User: I'm looking at the face of an enzyme that a small designed binder is meant to cover: a few helices and nearby loops, partly greasy and partly charged. The target is the tRNA(Arg) A34 adenosine deaminase TadA from Haladaptatus.
Target sequence: MPDLDSLDHGKYVQRAIALAREAGERGDGPYGSILVRNDEIIMEETNRENTDDDLALHPELTLARRAERELSPEACKETVMYTSTEPCPMCAGGIAIAGLGAVVYSVSGKRAAEEFGGAPGVPCDEIFERKACDIDVVGGILEADGLALHRDFR
Starting binder sequence: SALRGKDFSEDLKEDVYEVLYDEYIYDGDFSGSIDELVNAVIDVFEDYGYDLDDRDKDIIDFLVLGVLEDPDNYSEKYIKPFVDFARNF

Computed backbone of the complex, before any changes:
């Protein structure tokens, strides 16, 4: 299990937001994610749904698949995902299968729905609890910056 | 694993679609709990003779969660690619 109190969440969420902006500028959904292990970024991804015409190409799911295939179960459990927006139900399912140690996000699904409309998805911590996964969840990091990102790409 | 590397019949995919969208998902919303939806899909696979272990059931759970993220799109265009993706996870 990663020691979340020892990590600079703002730094890593800022990087996820920068990746999300990159995706939005490319014409994809403005979503970005990174994996951090031993206080180092080991993987980065952006949304590629439109670029590759595939609804499943969310950055969280892409990274969960890579981690599950490339890392040991023990390394996955020491890995933190930082992501610009709370993982959707599909991505939370993939994160659970990969067995990551924690998820840290900026904007929740509920907050995004309140601000921009639509229905919030099932919260990822409810999905992890339902699956009896020991995955820590921290939200609201740089929330104002995450919301501003979404406004820029409405 | 009963699911990994398998091609699923069109009849199976149609029955999964019917169980989700005729019984649980209406107008982009769903009735029941996520566990009920997952168990219904597990029952369809078991009726087709699949002997599912715990990881297979996690993969079916993943499939259901994907459908619930965007029910209108997954019901019409993406159920087959999504099932193929889940099979290879």
């Amino acid at each position: 299990m990663p020691d979340l109190d020892s990590l600079d969440h703002g730094k890593y969420v800022q990087r996820a937001i920068a990746l999300a902006r990159e995706a939005g500028e490319r014409g994809d959904g403005p979503y970005g994610s990174i994996l951090v292990r031993n206080d180092e970024i080991i993987m980065e991804e952006t949304n590629r749904e439109n670029t590759d015409d595939d609804l499943a190409l969310h950055p969280e799911l892409t990274l969960a698949r890579r981690a599950e295939r490339e890392l040991s179960p023990e390394a996955c459990k020491e890995t933190v995902m930082y992501t610009s927006t709370e993982p959707c139900p599909m991505c939370a399912g993939g994160i659970a299968i990969a067995g990551l140690g924690a998820v840290v996000y900026s904007v929740s699904g509920k907050r995004a729905a309140e601000e921009f409309g639509g229905a919030p998805g099932v919260p990822c911590d409810e999905i992890f609890e339902r699956k009896a996964c020991d995955i820590d969840v921290v939200g609201g990091i740089l929330e104002a910056d995450g919301l501003a990102l979404h406004r820029d790409f409405r | 694993s009963a699911l990994r590397g398998k091609d699923f019949s069109e009849d199976l995919k149609e029955d999964v679609y019917e169980v989700l969208y005729d019984e649980y998902i209406y107008d982009g919303d769903f009735s029941g709990s996520i566990d009920e939806l997952v168990n219904a899909v597990i029952d369809v696979f078991e009726d087709y003779g699949y002997d599912l272990d715990d990881r297979d059931k996690d993969i079916i759970d993943f499939l259901v969660l994907g459908v619930l993220e965007d029910p209108d799109n997954y019901s019409e265009k993406y159920i087959k690619p999504f099932v193929d993706f889940a099979r290879n996870f």
What does that surface offer a binder?

Model: It offers a greasy patch ringed by charge. The target's Leu55, Leu61, Met90, Gly93, Gly94 and Ile97 form the patch. Its Arg65, Arg69, Arg130 and Lys131 bring positive charge, and its Glu68 a negative one. The starting binder lays helices 3 and 4 over this area, with Phe62, Phe85 and Phe89 on the grease. Nothing here was measured: every structure and every effect on binding is a computed prediction.

User: The first trial makes two swaps in the starting binder, Phe62Ile + Tyr78Arg. Would this variant outcompete the parent sequence for the target?

Model: Plausibly not; the two are predicted to be evenly matched, so the parent sequence stays. In helix 3, Phe62 lies against the target's Leu61, Met90, Gly93, Gly94 and Ile97. Ile62 keeps Met90, Gly93 and Ile97, perhaps because it is smaller but still greasy. In helix 4, Tyr78 rests on the target's Leu55, while Arg78 finds no lasting contact. The swaps came together, so their separate effects are unknown.

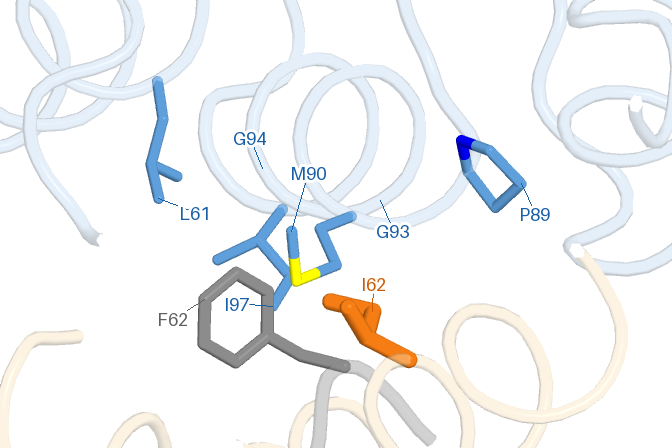
Binder swap Phe62Ile, with the old side chain in gray, the new one in orange and the target's Leu61, Pro89, Met90, Gly93, Gly94 and Ile97 in blue. These views use one predicted model apiece and draw its polar contacts as dashes; only those that persist from model to model count as bonds in the text.

User: Next comes Asp61Lys, also in helix 3. For binding to the target, is it an upgrade or a downgrade?

Model: A downgrade, and a large one by prediction; the parent sequence is kept. Asp61 forms salt bridges with the target's Arg130 and Lys131. Lys61 puts a positive charge where two others already sit, so repulsion is the likely reason. The variant has no reliable predicted placement on the target.

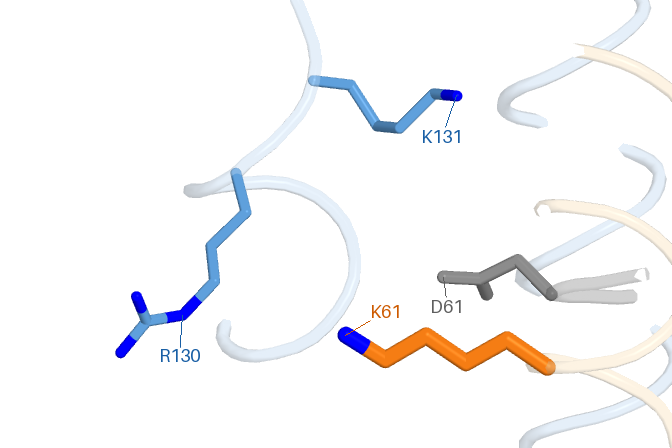
Binder swap Asp61Lys beside the target's Arg130 and Lys131.

User: The next trial is Gly66Met. A colleague thinks this variant binds the target more poorly than the parent sequence. Is that so?

Model: No, binding is predicted to be comparable, and the parent sequence remains. Gly66, in helix 3, makes only a slight contact with the target's Met90. Met66 reaches Cys88, Pro89 and Met90, but the whole binder shifts. Phe62 gives up the target's Leu61 and Met90 for Ile127 and Lys131, and Glu69 leaves Cys88. The new contacts may simply pay for the lost ones.

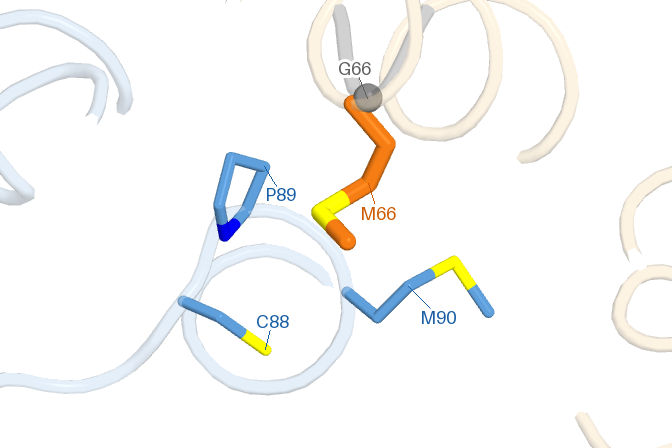
Binder swap Gly66Met near the target's Cys88, Pro89 and Met90, with the old binder laid onto the new pose.

User: What about an aromatic ring there instead, Gly66Phe? Does it sacrifice binding strength?

Model: No, strength is predicted to be preserved, though not improved, so the parent sequence stands. Phe66 settles against the target's Cys88 and Pro89, and again the binder moves. Ile59 gains the target's Ile97 and Phe62 gains Ile127, while Phe62 loses Leu61 and Met90 and Leu65 loses Ile127. As with methionine, extra greasy surface here seems to be offset by losses elsewhere.

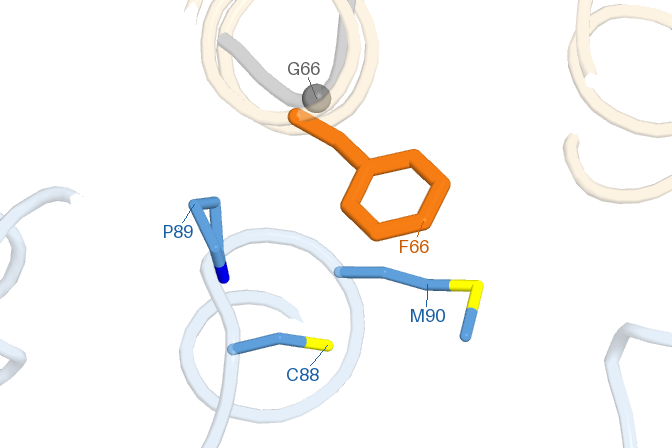
Binder swap Gly66Phe near the target's Cys88, Pro89 and Met90, with the old binder laid onto the new pose.

User: Now Asp58Trp, one helical turn before Asp61. Would it outcompete the parent sequence?

Model: No, plausibly it would lose, and by a large predicted margin; the parent sequence is unchanged. Asp58 makes a salt bridge with the target's Lys131. Tryptophan carries no charge to replace it and is much bulkier, which probably explains the drop. No dependable pose comes out for the variant.

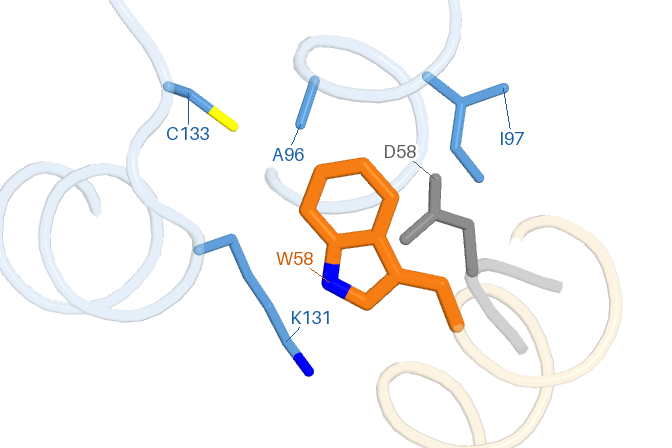
Binder swap Asp58Trp near the target's Ala96, Ile97, Lys131 and Cys133.

User: The next trial pairs Gly66Ile + Phe85Trp. Upgrade or downgrade?

Model: A downgrade, again predicted to be large, so neither swap is carried forward. Gly66 has little contact to lose, whereas Phe85, in helix 4, packs against the target's Leu61 and Arg65. The variant's placement is too uncertain to read new contacts from. Methionine and phenylalanine were both tolerated at 66, which raises suspicion about the larger Trp85, but isoleucine was never tried alone.

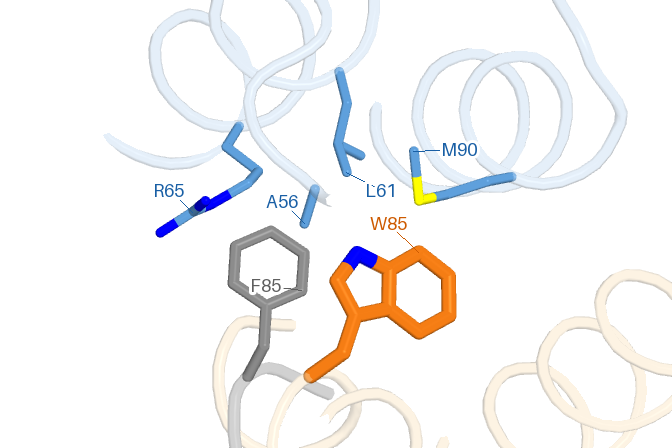
Binder swap Phe85Trp near the target's Ala56, Leu61, Arg65 and Met90.

User: Phe89Tyr adds just one hydroxyl group, in the loop after helix 4. My colleague expects it to bind more poorly than the parent sequence. Your opinion?

Model: Your colleague is right, as far as the predictions go: binding is plainly worse, and the parent sequence stays. Phe89 nestles against the target's Arg65, Glu68, Gly94 and Ile97. The added polar group may sit badly in a partly greasy spot. That is only an inference, because the variant's pose can't be trusted.

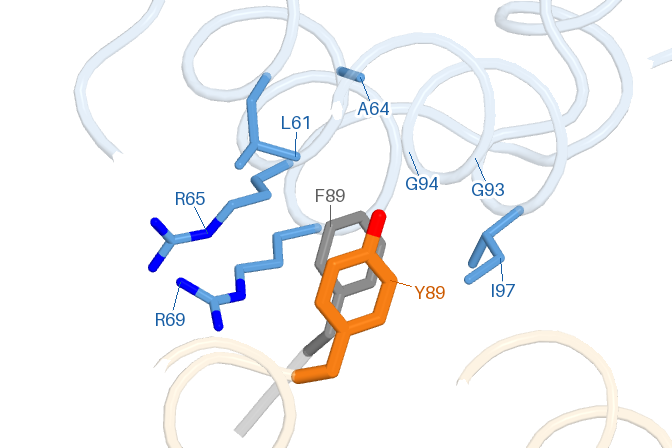
Binder swap Phe89Tyr near the target's Leu61, Ala64, Arg65, Arg69, Gly93, Gly94 and Ile97.

User: Next, Glu69Lys + Tyr78Phe. Does this pair sacrifice binding strength?

Model: Yes, some strength is predicted to be sacrificed, and the parent sequence is kept. Glu69, at the end of helix 3, lies against the target's Cys88, and Tyr78 against its Leu55. One swap reverses a charge; the other only removes a hydroxyl. With no reliable pose for the variant, the contacts don't explain the loss or show which swap causes it.

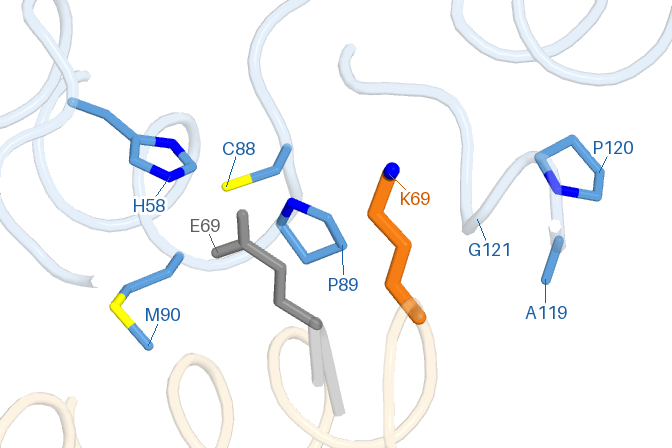
Binder swap Glu69Lys near the target's His58, Cys88, Pro89, Met90, Ala119, Pro120 and Gly121.

User: Then Asn39Asp + Glu69Ser. Would that variant outcompete the parent sequence?

Model: Plausibly not; they look evenly matched in the predictions, so the parent sequence holds. Residue 39, in helix 2, has no lasting contact with the target before or after. Ser69 still touches the target's Cys88, and its side chain now hydrogen-bonds to the backbone of Met90. Meanwhile, the backbone hydrogen bond from the binder's Asn88 to the target's Arg69 disappears. That gain and that loss may cancel.

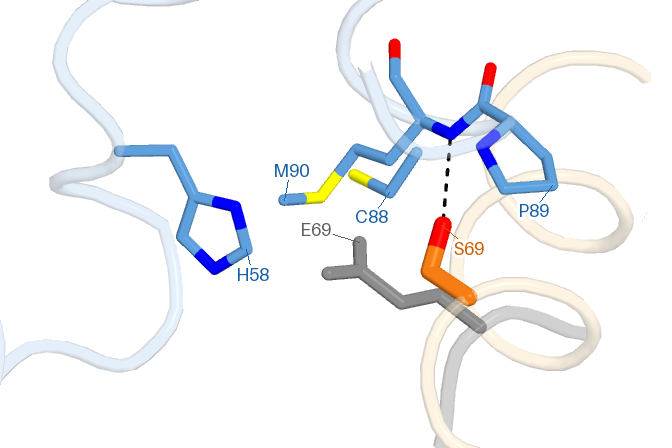
Binder swap Glu69Ser near the target's His58, Cys88, Pro89 and Met90.

User: Back to the centre with Phe62Trp + Tyr78Phe. Upgrade or downgrade?

Model: A downgrade, predicted to be a clear one; the parent sequence remains. Phe62 covers much of the greasy patch, from the target's Leu61 to its Ile97, and Tyr78 touches Leu55. The variant has no trustworthy pose. Tryptophan's extra bulk could be the problem, but this pair can't settle that.

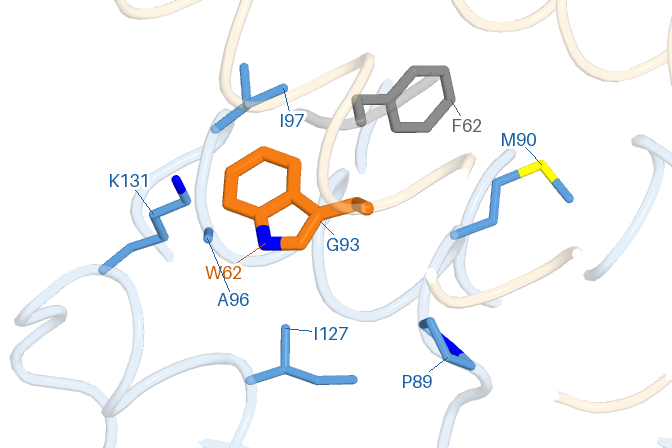
Binder swap Phe62Trp near the target's Pro89, Met90, Gly93, Ala96, Ile97, Ile127 and Lys131.

User: So take Phe62Trp alone. My colleague thinks this too binds more poorly than the parent sequence. Agreed?

Model: Yes, the predictions side with your colleague: it is worse, and the parent sequence stays. Trp62 is therefore enough to cost binding without any change at 78. Size is the likely reason, since the smaller Ile62 came out level, albeit alongside Tyr78Arg. Once more, the variant's pose is unreliable.

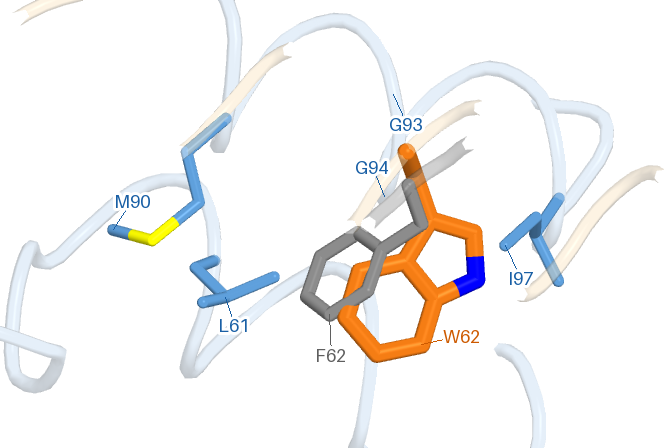
Binder swap Phe62Trp near the target's Leu61, Met90, Gly93, Gly94 and Ile97, with the variant laid onto the earlier design's pose.

User: Now Asn88Leu, at the end of helix 4. Does it sacrifice binding strength?

Model: No, strength is predicted to improve, so Asn88Leu is carried forward into a new parent sequence. Asn88 offers the target's Arg69 a backbone hydrogen bond. With leucine, that backbone bond goes to Arg65 instead, and the side chain packs against the target's Leu61 and Arg65. A greasy side chain probably suits Leu61 better than a polar one. Phe62 also shifts, losing the target's Leu61 and Met90 but gaining Ala96.

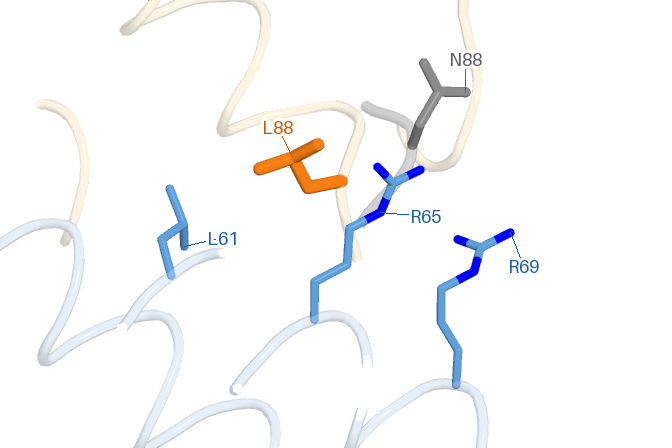
Binder swap Asn88Leu near the target's Leu61, Arg65 and Arg69.

User: On that new parent sequence, the next trial is Arg55His + Phe89Ile. Would it outcompete its parent?

Model: No, plausibly it would lose, with a large predicted drop; the parent sequence with Leu88 stays. Arg55, in helix 3, forms a salt bridge with the target's Glu68. Phe89 now touches the target's Leu61, Ala64, Arg65, Glu68, Gly94 and Ile97. Histidine is a less dependable positive charge, and isoleucine is smaller and lacks the ring, so either could hurt. The pair can't be separated, and the variant's pose is unclear.

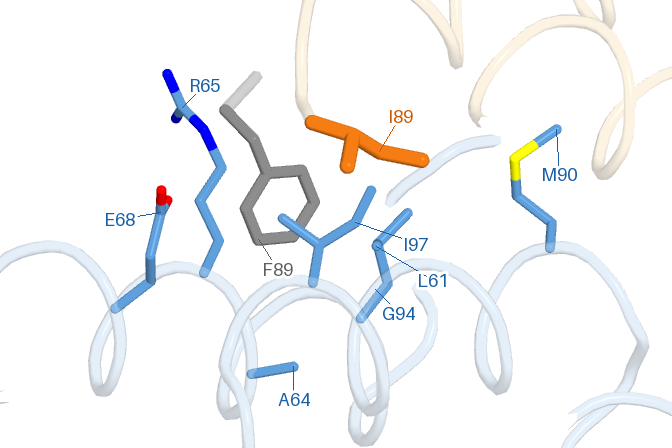
Binder swap Phe89Ile near the target's Leu61, Ala64, Arg65, Glu68, Met90, Gly94 and Ile97.

User: Next is Gly5Asp, in the loop near the binder's start. Upgrade or downgrade?

Model: An upgrade, by prediction, and Gly5Asp joins Asn88Leu in the parent sequence. Gly5 has no lasting contact with the target. Asp5 forms salt bridges with the target's Arg65 and Arg69, so opposite charges meeting is the natural explanation.

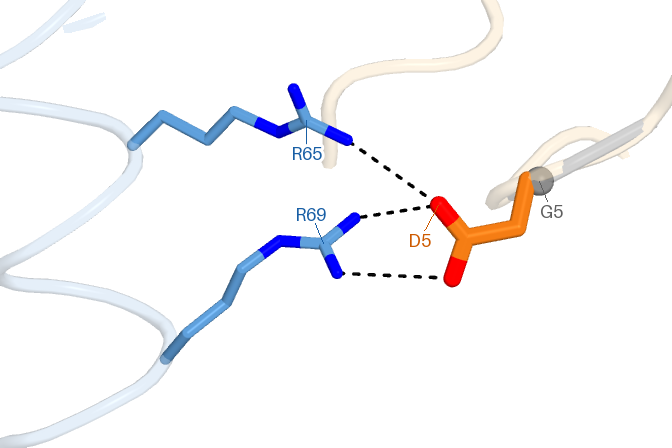
Binder swap Gly5Asp near the target's Arg65 and Arg69.

User: And Leu63Gly + Glu69Ser on top of those? My colleague suspects it binds more poorly than the parent sequence.

Model: No, it is predicted to bind more strongly, and both swaps are carried forward. Residue 63, in helix 3, only grazes the target's Met90 either way. Glu69 touches the target's Pro89 and Gly121; Ser69 keeps Pro89, adds Val122 and forms a backbone-to-backbone hydrogen bond with it. That bond may help, but the two swaps aren't separated. Glu69Ser was merely level earlier, beside Asn39Asp in a different parent.

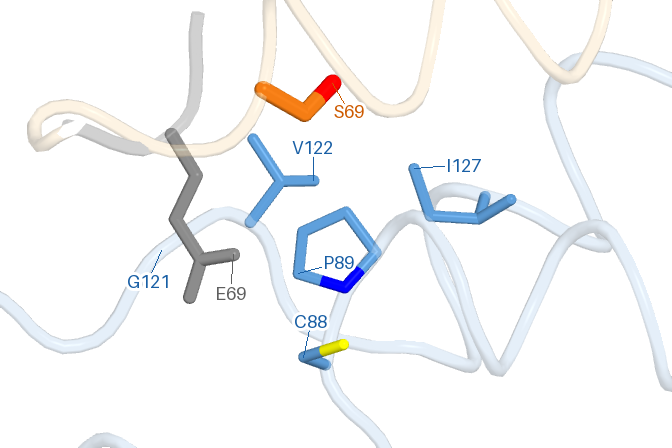
Binder swap Glu69Ser near the target's Cys88, Pro89, Gly121, Val122 and Ile127.

User: Which design ends up as the overall best?

Model: This last one, which carries Gly5Asp, Leu63Gly, Glu69Ser and Asn88Leu. It is predicted to bind far better than the starting design, and its modelled interface is confident.
Final binder sequence: SALRDKDFSEDLKEDVYEVLYDEYIYDGDFSGSIDELVNAVIDVFEDYGYDLDDRDKDIIDFGVLGVLSDPDNYSEKYIKPFVDFARLF

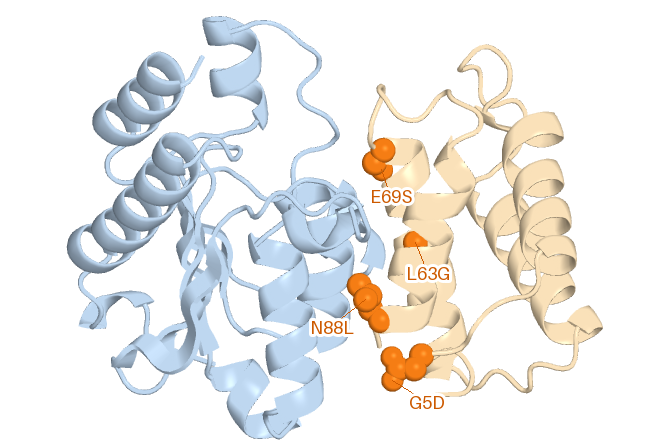
The whole final complex, with the target in pale blue, the binder in pale orange and the side chains that differ from the start as orange spheres.

User: So what does this target want from a binder?

Model: The predictions favor matching its charges around a well-fitted greasy core. Facing the target's Arg130 and Lys131, they favor acids: Asp35 and Asp61 form salt bridges there, and a lysine at 61 costs a great deal. Asp58 is best left alone too, although its contact with Lys131 is absent from the final pose. Near the target's Arg65 and Arg69, an acid at 5 helps. Arg4 and Arg55 both pair with the target's Glu68; Arg55 looks worth keeping, though its histidine swap was tested only alongside another.

For the greasy patch, position 62 wants phenylalanine, with isoleucine possibly tolerated and tryptophan too much. Position 89 also favors phenylalanine: tyrosine did worse, and so did isoleucine in a pair. Phe85 is probably best kept, on weaker evidence. Leucine suits 88, and serine at 69 looks acceptable to helpful.

Avoid positive charge facing Arg130 and Lys131, and avoid oversizing the core. Don't count on filling position 66 either: methionine and phenylalanine there gained contacts but no predicted strength.